# Editing a nanobody against a bacterial DUF1273 protein

The target is a bacterial protein containing a DUF1273 domain, and the binder is a 124-residue nanobody.

Target sequence: MSTCFFIGHRDAPDSILPSLSAAIETRIVEDGVDQFVVGNYGRFDLLAAQAVRKAKKQHPDILLFYLRPYHPAERSFTPAGFDGSFYPPGMETVPRKLAIVRANRYMVDNSQFLIAYARYTVSNAWELVEYAMKREKKGLIHVKNLARVSEYSVLV

Starting nanobody: DVQLVESGGGLVQPGGSLRLSCAASGRTSSLKIMGWFRQAPGKEREFIGAIILSDGATYYAVSEKGRFTISRDNSKNTLYLQMNSLRPEDTAVYYCAAKNSESLKPPKDPVDYWGQGTLVTVSS

Modelled complex:
């Protein structure tokens, strides 16, 4: 069983969809990934879910889960097109302000693959991708960043 | 072998709550996943959700919409299903299930152990 998670900027452009779809296909065909987990925090997550749902048409055995940072009893919403939802362990004691960060960290710690879109080195997405790259150096996760990294954190 | 025994079923009014328990006994150290299913009269058995025993992560079917939650005893021998805001449509036999594999693969990946079931009736 292999799991792929997604992390990217909230404003990821639609133009990345071909490379995102190709990266997903590679995870399925070459790496044997059978579970994909997507958060719900921006456009990259939306594009990732759409790309996985399209891939399911040719790979019907793969599963797409929605990441829940909050206890299931607190929210009844489940987006259409998912096979179910996933709630990380130990989240009941996490303050609500930190729930998303902790859930994303759990996914990086417990997934074998990460597909990312992180352009800017001063961003929440980059901080999590940088953490994942440290784990990659230890052989614990494979990271594919679809973006060219920019060192310019603030542009006018 | 592993034995699963459900309890806590019964008659409850609409809008009520009920907590089901599943006691696992026998060679439980081989178990990787436990979960809940239900089967209403004349319908196919329906997945509700599951818990990964190694770390306590939970998975829920889309249809549950937050009314049902899965938890376990710290001893890890007892699985719970908390059911809130019960409706007549929730009337079913509820089954505890367990697997020796961590795979959540599609329908051809069978459950290794089933409980005998506990009846929940939601009626005014």
């Amino acid at each position: 069983m292999s799991t792929c998670f997604f992390i990217g900027h909230r404003d990821a452009p639609d133009s990345i969809l071909p490379s995102l779809s190709a990266a997903i296909e590679t995870r399925i065909v070459e790496d044997g990934v059978d579970q994909f987990v997507v958060g719900n925090y921006g456009r990259f997550d939306l594009l990732a879910a759409q790309a996985v749902r399209k891939a399911k048409k040719q790979h019907p055995d793969i599963l797409l889960f929605y990441l829940r940072p909050y206890h299931p009893a607190e929210r009844s919403f489940t987006p259409a097109g998912f096979d179910g939802s996933f709630y990380p362990p130990g989240m009941e004691t996490v303050p609500r302000k930190l729930a998303i960060v902790r859930a994303n960290r759990y996914m990086v710690d417990n997934s074998q693959f990460l597909i990312a879109y992180a352009r800017y080195t001063v961003s929440n997405a980059w901080e999590l991708v940088e953490y994942a790259m440290k784990r990659e150096k230890k052989g614990l996760i494979h990271v594919k960043n679809l973006a060219r990294v920019s060192e310019y954190s603030v542009l006018v | 072998d592993v034995q699963l025994v459900e309890s806590g079923g019964g008659l409850v009014q609409p809008g009520g709550s009920l907590r089901l328990s599943c006691a696992a006994s026998g060679r439980t150290s081989s178990l990787k996943i436990m979960g809940w299913f239900r089967q209403a009269p004349g319908k196919e058995r329906e997945f509700i959700g599951a818990i990964i025993l190694s770390d306590g992560a939970t998975y829920y079917a889309v249809s549950e919409k937050g009314r049902f939650t899965i938890s376990r005893d710290n001893s890890k021998n007892t699985l719970y299903l908390q059911m809130n805001s019960l409706r007549p449509e929730d009337t079913a036999v509820y089954y505890c299930a367990a697997k020796n594999s961590e795979s959540l693969k599609p329908p051809k990946d069978p459950v290794d152990y089933w409980g005998q079931g506990t009846l929940v009736t939601v009626s005014s």

The target site centres on a strand running from Gly84 to Tyr87, with Phe65, Phe86 and Pro89 offering nonpolar surface. In the starting nanobody, Thr58 and Tyr60 form backbone hydrogen bonds with target Tyr87 and Ser85, while Ala57 and Tyr59 lie against target Phe86.

Numbering is sequential along each chain and follows no antibody scheme. Each candidate edits the current lead, initially the starting nanobody. All structures and outcomes here are computed, and none has been tested experimentally.

## Candidate 1

Lys108Glu is predicted to be damaging, so the starting design remains the current lead. The edit reverses a charge in CDR3, and the variant cannot be placed reliably on the target. Lys108 has no lasting contact to lose, so the contacts leave this result unexplained.

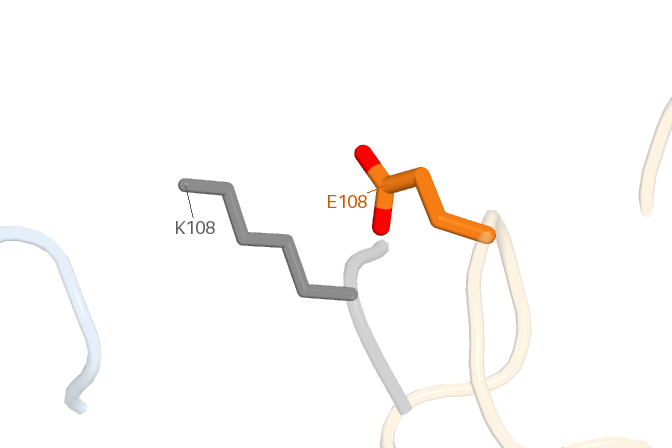
Lys108Glu overlaid on the earlier pose, with the old side chain gray and the new one orange; target residues, blue in close-ups, are too distant to appear. In every panel, a dashed line is a polar contact in that particular model; the text counts only contacts that most of the models share.

## Candidate 2

Together, Gly56Val and Thr58Tyr are predicted to destabilize the complex and are dropped. In CDR2, Gly56 grazes target Pro89, and Thr58 pairs its backbone with target Tyr87. The variant's binding mode is uncertain. Branched valine allows fewer backbone shapes than glycine and may disturb that pairing, though the larger tyrosine could also be responsible.

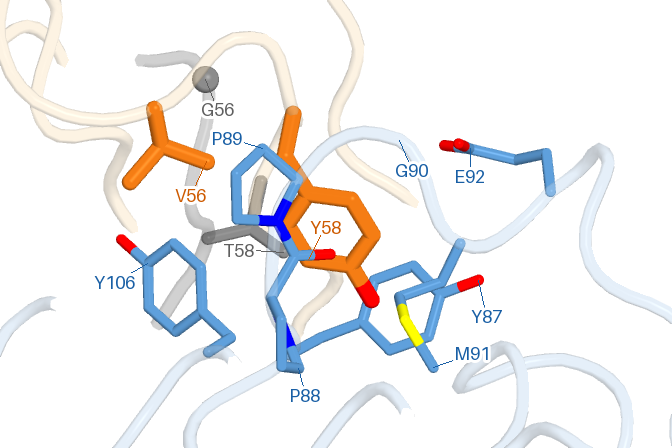
Gly56Val and Thr58Tyr overlaid on the earlier pose, near target Tyr87, Pro89 and Tyr106.

## Candidate 3

The set Leu53Trp, Glu102Pro, Pro106Ile and Pro110Lys is predicted to be advantageous and becomes the current lead. In CDR3, Pro102 rests against target Met1, which glutamate only brushed; a nonpolar ring plausibly suits methionine better. The other edited positions make no consistent contact before or after.

Elsewhere, binder Ile52, Asp55 and Ala57 gain packing against target Phe86, Tyr106 and Pro89, respectively, while binder Thr69 loses target Ala73. No single edit can be credited.

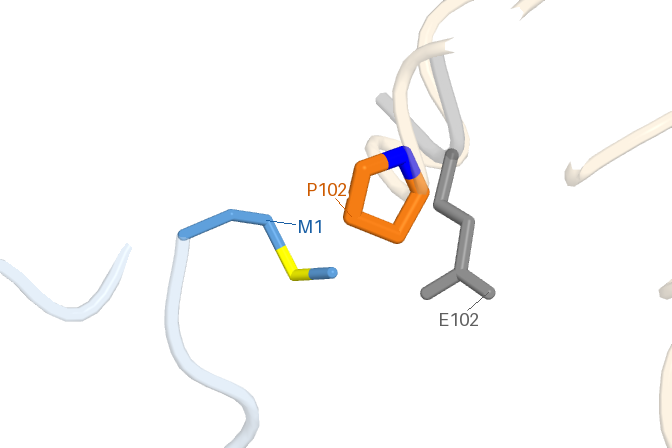
Glu102Pro beside target Met1.

## Candidate 4

Ala57Arg with Ser103Trp is predicted to be severely damaging, and neither is kept. Binder Ala57 sits against target Phe86 and Pro89, while Ser103 in CDR3 skims target Met1 and Gln35. No dependable complex emerges, perhaps because one or both positions lack room for so large a side chain.

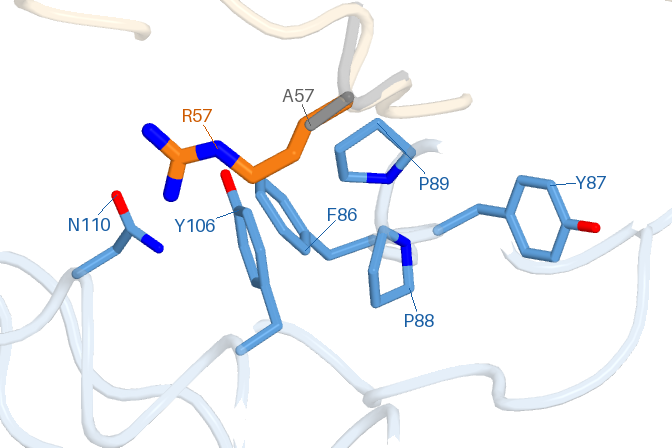
Ala57Arg overlaid on the earlier pose, among target Phe86, Pro89, Tyr106 and Asn110.

## Candidate 5

Combining Ile52Trp, Asp55Tyr, Leu104His and Lys105Trp is predicted to destabilize the complex greatly, so the current lead stands. In that lead, Ile52 contacts target Phe86, Asp55 hydrogen-bonds to target Tyr106, and Lys105 leans on target Leu63. Binder Leu104 nestles against target Gln35, Phe65 and Phe86.

The variant has no trustworthy placement. Added bulk, or a polar histidine on the phenylalanine patch, may be the cause.

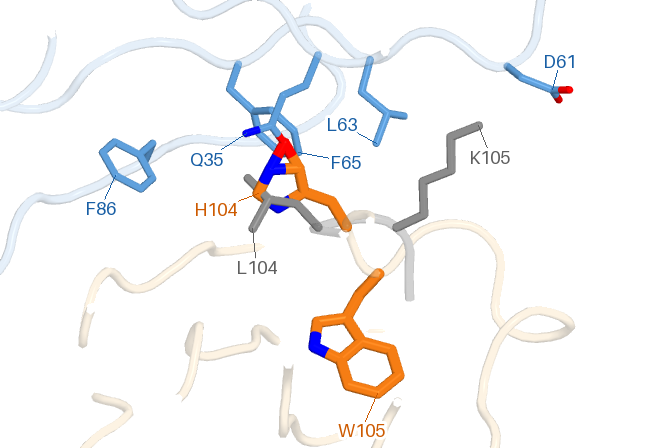
Leu104His and Lys105Trp with target Gln35, Leu63, Phe65 and Phe86.

## Candidate 6

Gly56Met, Ala57Tyr, Thr58Met and Lys105His are predicted to be highly damaging as a group and are discarded. Three consecutive CDR2 residues grow where the loop meets target Phe86, Tyr87 and Pro89, and the lysine touching target Leu63 is replaced. Crowding along the strand is a plausible cause, but the new arrangement is too uncertain to confirm it.

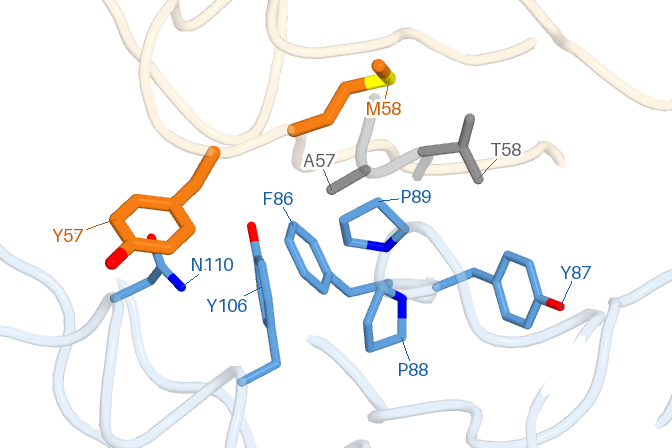
Ala57Tyr and Thr58Met overlaid on the earlier pose, along target Phe86 to Pro89.

## Candidate 7

For Asp55Tyr with Ala57Leu, the prediction is strong destabilization, and the current lead is unchanged. The edits remove the carboxylate at target Tyr106 and enlarge the side chain facing target Phe86 and Pro89. Either could explain why the nanobody no longer docks convincingly.

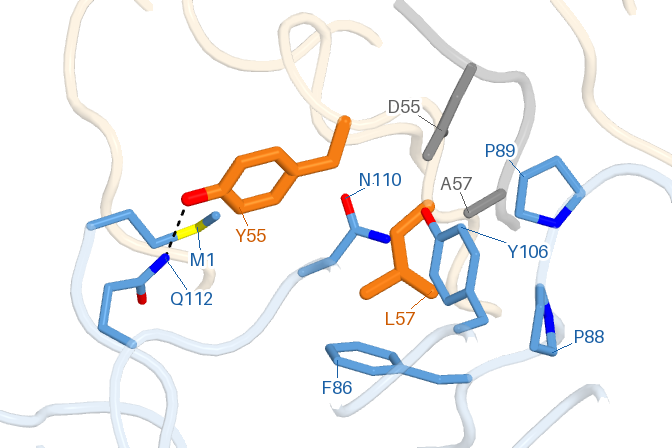
Asp55Tyr and Ala57Leu near target Phe86, Pro89 and Tyr106.

## Candidate 8

Ser29Phe and Leu31Ile are predicted to stabilize the complex, and both carry forward. Neither CDR1 position touches the target consistently, before or after. An indirect effect on loop shape is possible, but the contacts offer no explanation.

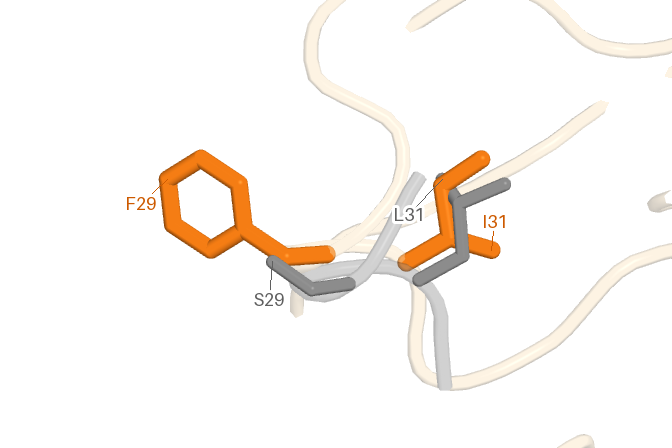
Ser29Phe and Leu31Ile, with no target residue near enough to draw.

## Candidate 9

Pairing Lys105Gly with Pro107Thr is predicted to be advantageous, and both join the current lead. Binder Lys105 lies against target Asp34 and Leu63 and hydrogen-bonds to the backbone of target Asp61. Glycine gives this up, only brushing target Gln35 and Leu63, while position 107 stays out of regular contact.

Between them, however, binder Ile106 now settles onto target Leu63. The edits may let CDR3 adjust, trading the lysine's contacts for better nonpolar packing.

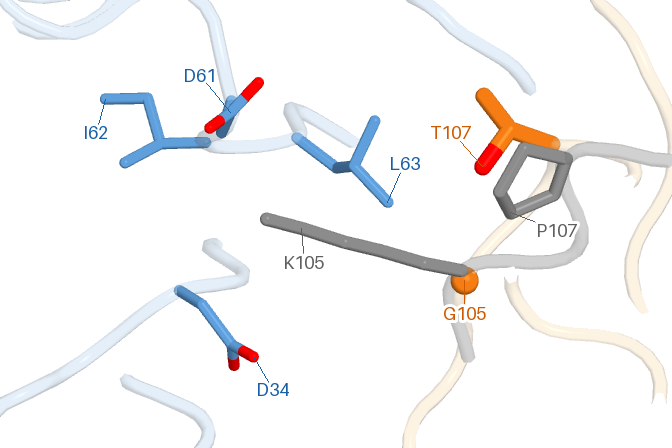
Lys105Gly and Pro107Thr near target Asp34, Asp61 and Leu63.

## Candidate 10

On its own, Thr58His is predicted to be severely damaging and is rejected. Thr58 bonds to target Tyr87 through its backbone, which histidine could in principle also do, yet the variant finds no reliable placement. Threonine's branched side chain favors extended strands, so it may hold the backbone in shape for pairing.

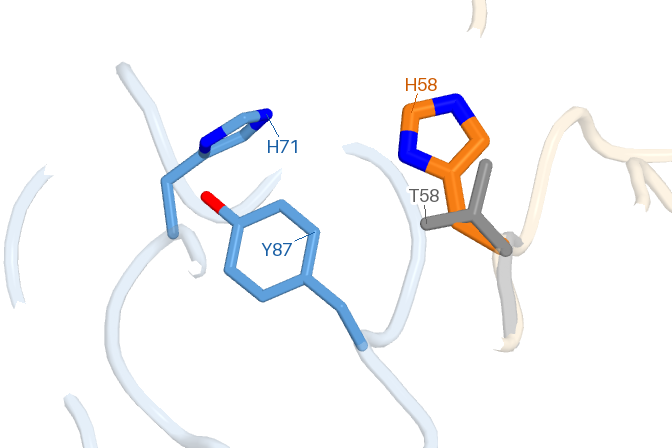
Thr58His with target His71 and Tyr87.

## Candidate 11

Asp55Arg plus Leu104Ile is predicted to destabilize the complex sharply, leaving the current lead in place. Arginine puts a long, positive side chain where a short acid bonds to target Tyr106. Isoleucine stays nonpolar but branches closer to the backbone, which might upset packing on target Phe65 and Phe86 or the backbone hydrogen bond to target Gln35. The resulting geometry is unclear, and the two effects cannot be separated.

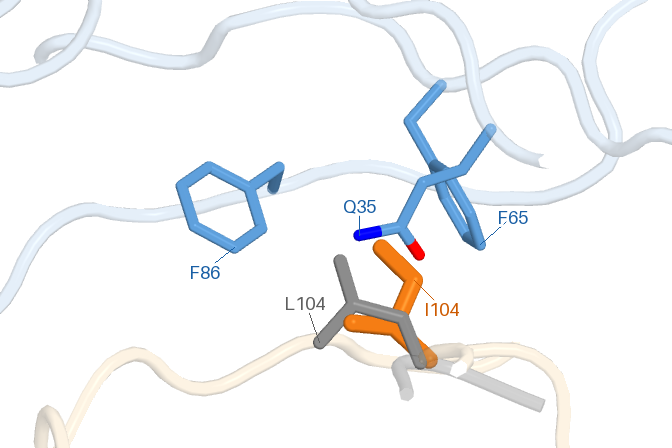
Leu104Ile with target Gln35, Phe65 and Phe86.

## Candidate 12

With Thr58Trp, Tyr59Ile, Pro102Met and Leu104Asn, the predicted damage is large, and none is retained. These edits replace the residue paired with target Tyr87, the proline on target Met1, and both residues that span target Phe65 and Phe86. No credible binding mode remains, possibly because so much nonpolar packing changes at once.

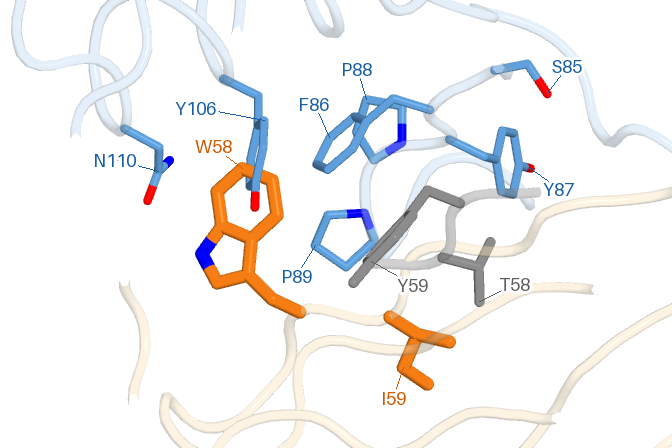
Thr58Trp and Tyr59Ile overlaid on the earlier pose, along target Ser85 to Pro89.

## Candidate 13

Val111Tyr is predicted to be advantageous and enters the current lead. The gain belongs to this CDR3 edit alone, but its cause is unclear, since neither valine nor tyrosine keeps contact with the target.

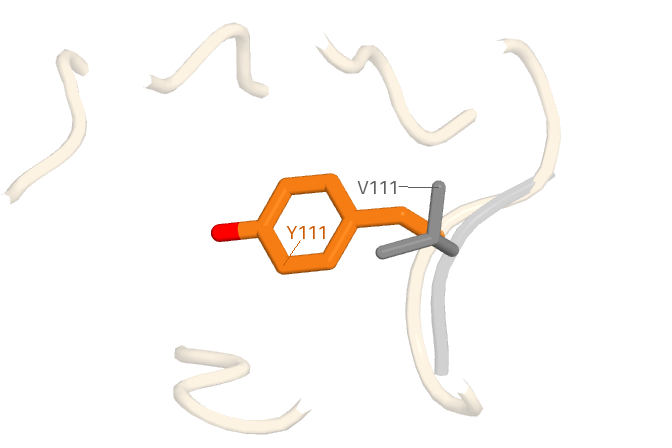
Val111Tyr, with no target residue within drawing range.

## Candidate 14

Ile52Thr, Tyr59Met, Ser103Asn and Ile106Val are jointly predicted to be very damaging and are set aside. Met59 and Val106 keep their predecessors' partners, and Asn103 gains packing on target Met1 and a hydrogen bond to target Asp34. However, Thr52 loses target Phe86, and binder Leu104 no longer packs against target Gln35. The new polar bond apparently cannot offset poorer packing.

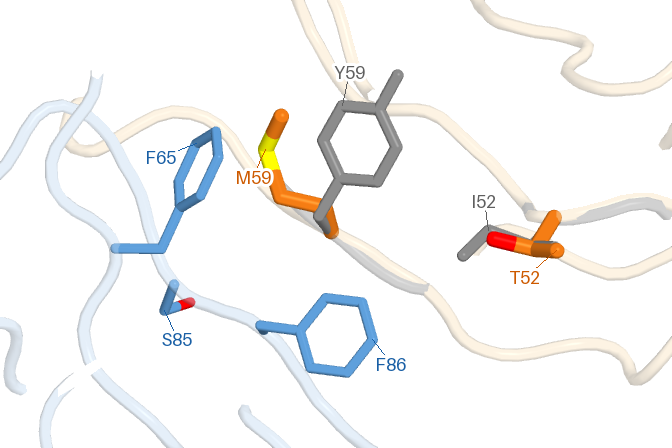
Ile52Thr and Tyr59Met with target Phe65, Ser85 and Phe86.

## Candidate 15

Asp55Ser with Ile106Val is predicted to destabilize the complex, so the current lead holds. Serine loses the hydrogen bond to target Tyr106 and only grazes that residue and target Pro89. Valine keeps target Phe65 but loses Leu63. Because valine reaches both in candidate 14, that loss is not inevitable, and either edit may contribute here.

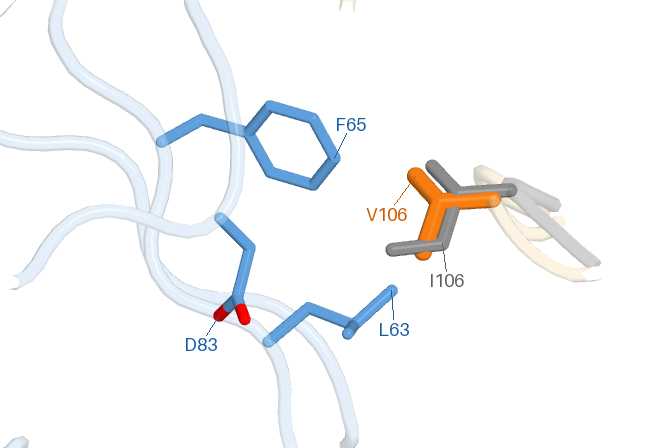
Ile106Val with target Leu63, Phe65 and Asp83.

## Candidate 16

The pair Tyr59Ser and Ile106Phe is predicted to be strongly damaging and is not adopted. Serine removes the ring covering target Phe65 and Phe86, while phenylalanine adds rigid bulk beside target Leu63 and Phe65. The variant's placement is doubtful, so a gap at one position or crowding at the other is only an inference.

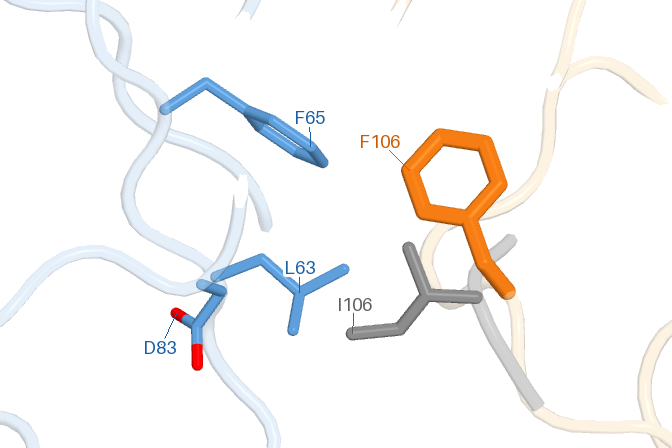
Ile106Phe overlaid on the earlier pose, near target Leu63, Phe65 and Asp83.

## Candidate 17

Gly56Met, Ser103Asn, Leu104Phe and Ile106Arg are predicted to destabilize the complex greatly and are not carried forward. Met56 still just brushes target Pro89, Asn103 packs against target Met1, and Phe104 retains leucine's partners. Arg106 keeps target Phe65 and forms a salt bridge and a hydrogen bond with target Asp83, but leaves Leu63. A charge beside this nonpolar patch may cost more than the salt bridge returns, although no edit is isolated.

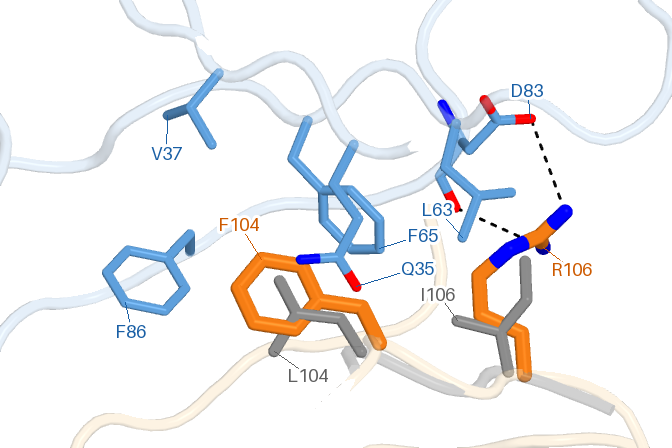
Leu104Phe and Ile106Arg with target Gln35, Leu63, Phe65, Asp83 and Phe86.

## Final design

The best design overall is candidate 13, which accumulates Ser29Phe, Leu31Ile, Leu53Trp, Glu102Pro, Lys105Gly, Pro106Ile, Pro107Thr, Pro110Lys and Val111Tyr. It is predicted to be far better than the start, and its interface is modelled with confidence.

Final sequence: DVQLVESGGGLVQPGGSLRLSCAASGRTFSIKIMGWFRQAPGKEREFIGAIIWSDGATYYAVSEKGRFTISRDNSKNTLYLQMNSLRPEDTAVYYCAAKNSPSLGITKDKYDYWGQGTLVTVSS

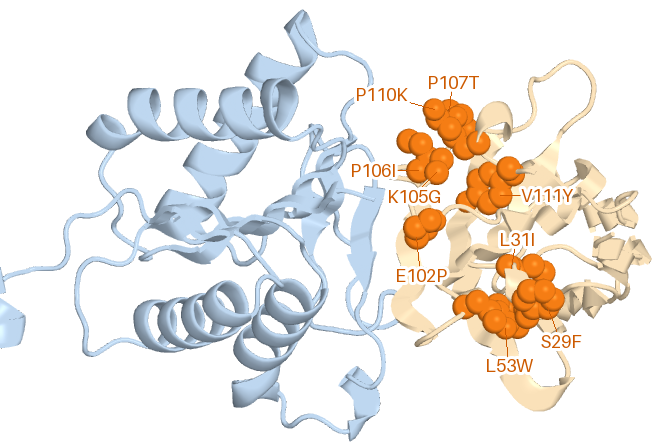
The final complex, with the target pale blue, the binder pale orange and side chains that differ from the start as orange spheres.

## What this target wants from a binder

The predictions favor backbone pairing flanked by closely fitted nonpolar side chains. Binder Thr58 and Tyr60 pair with the target strand, while framework Val62 rests on target Thr78 and Phe82, and Thr69 on target His71. Aromatic Tyr59 and aliphatic Ile52, Leu104 and Ile106 cover the target's Leu63, Phe65 and Phe86 patch.

Around this core, the favored binder has a short acid at 55 for target Tyr106, small residues at 56, 57, 103 and 105, and proline at 102 against target Met1. Most of these preferences come from combined edits and remain tentative.

The predictions argue against enlarging binder positions 55 to 58, replacing Tyr59 or Leu104, swapping Lys108 for glutamate, or trading nonpolar packing for extra polar bonds. They favor preserving the core and editing around it, in CDR1 and at CDR3 positions on or beyond the rim of the interface.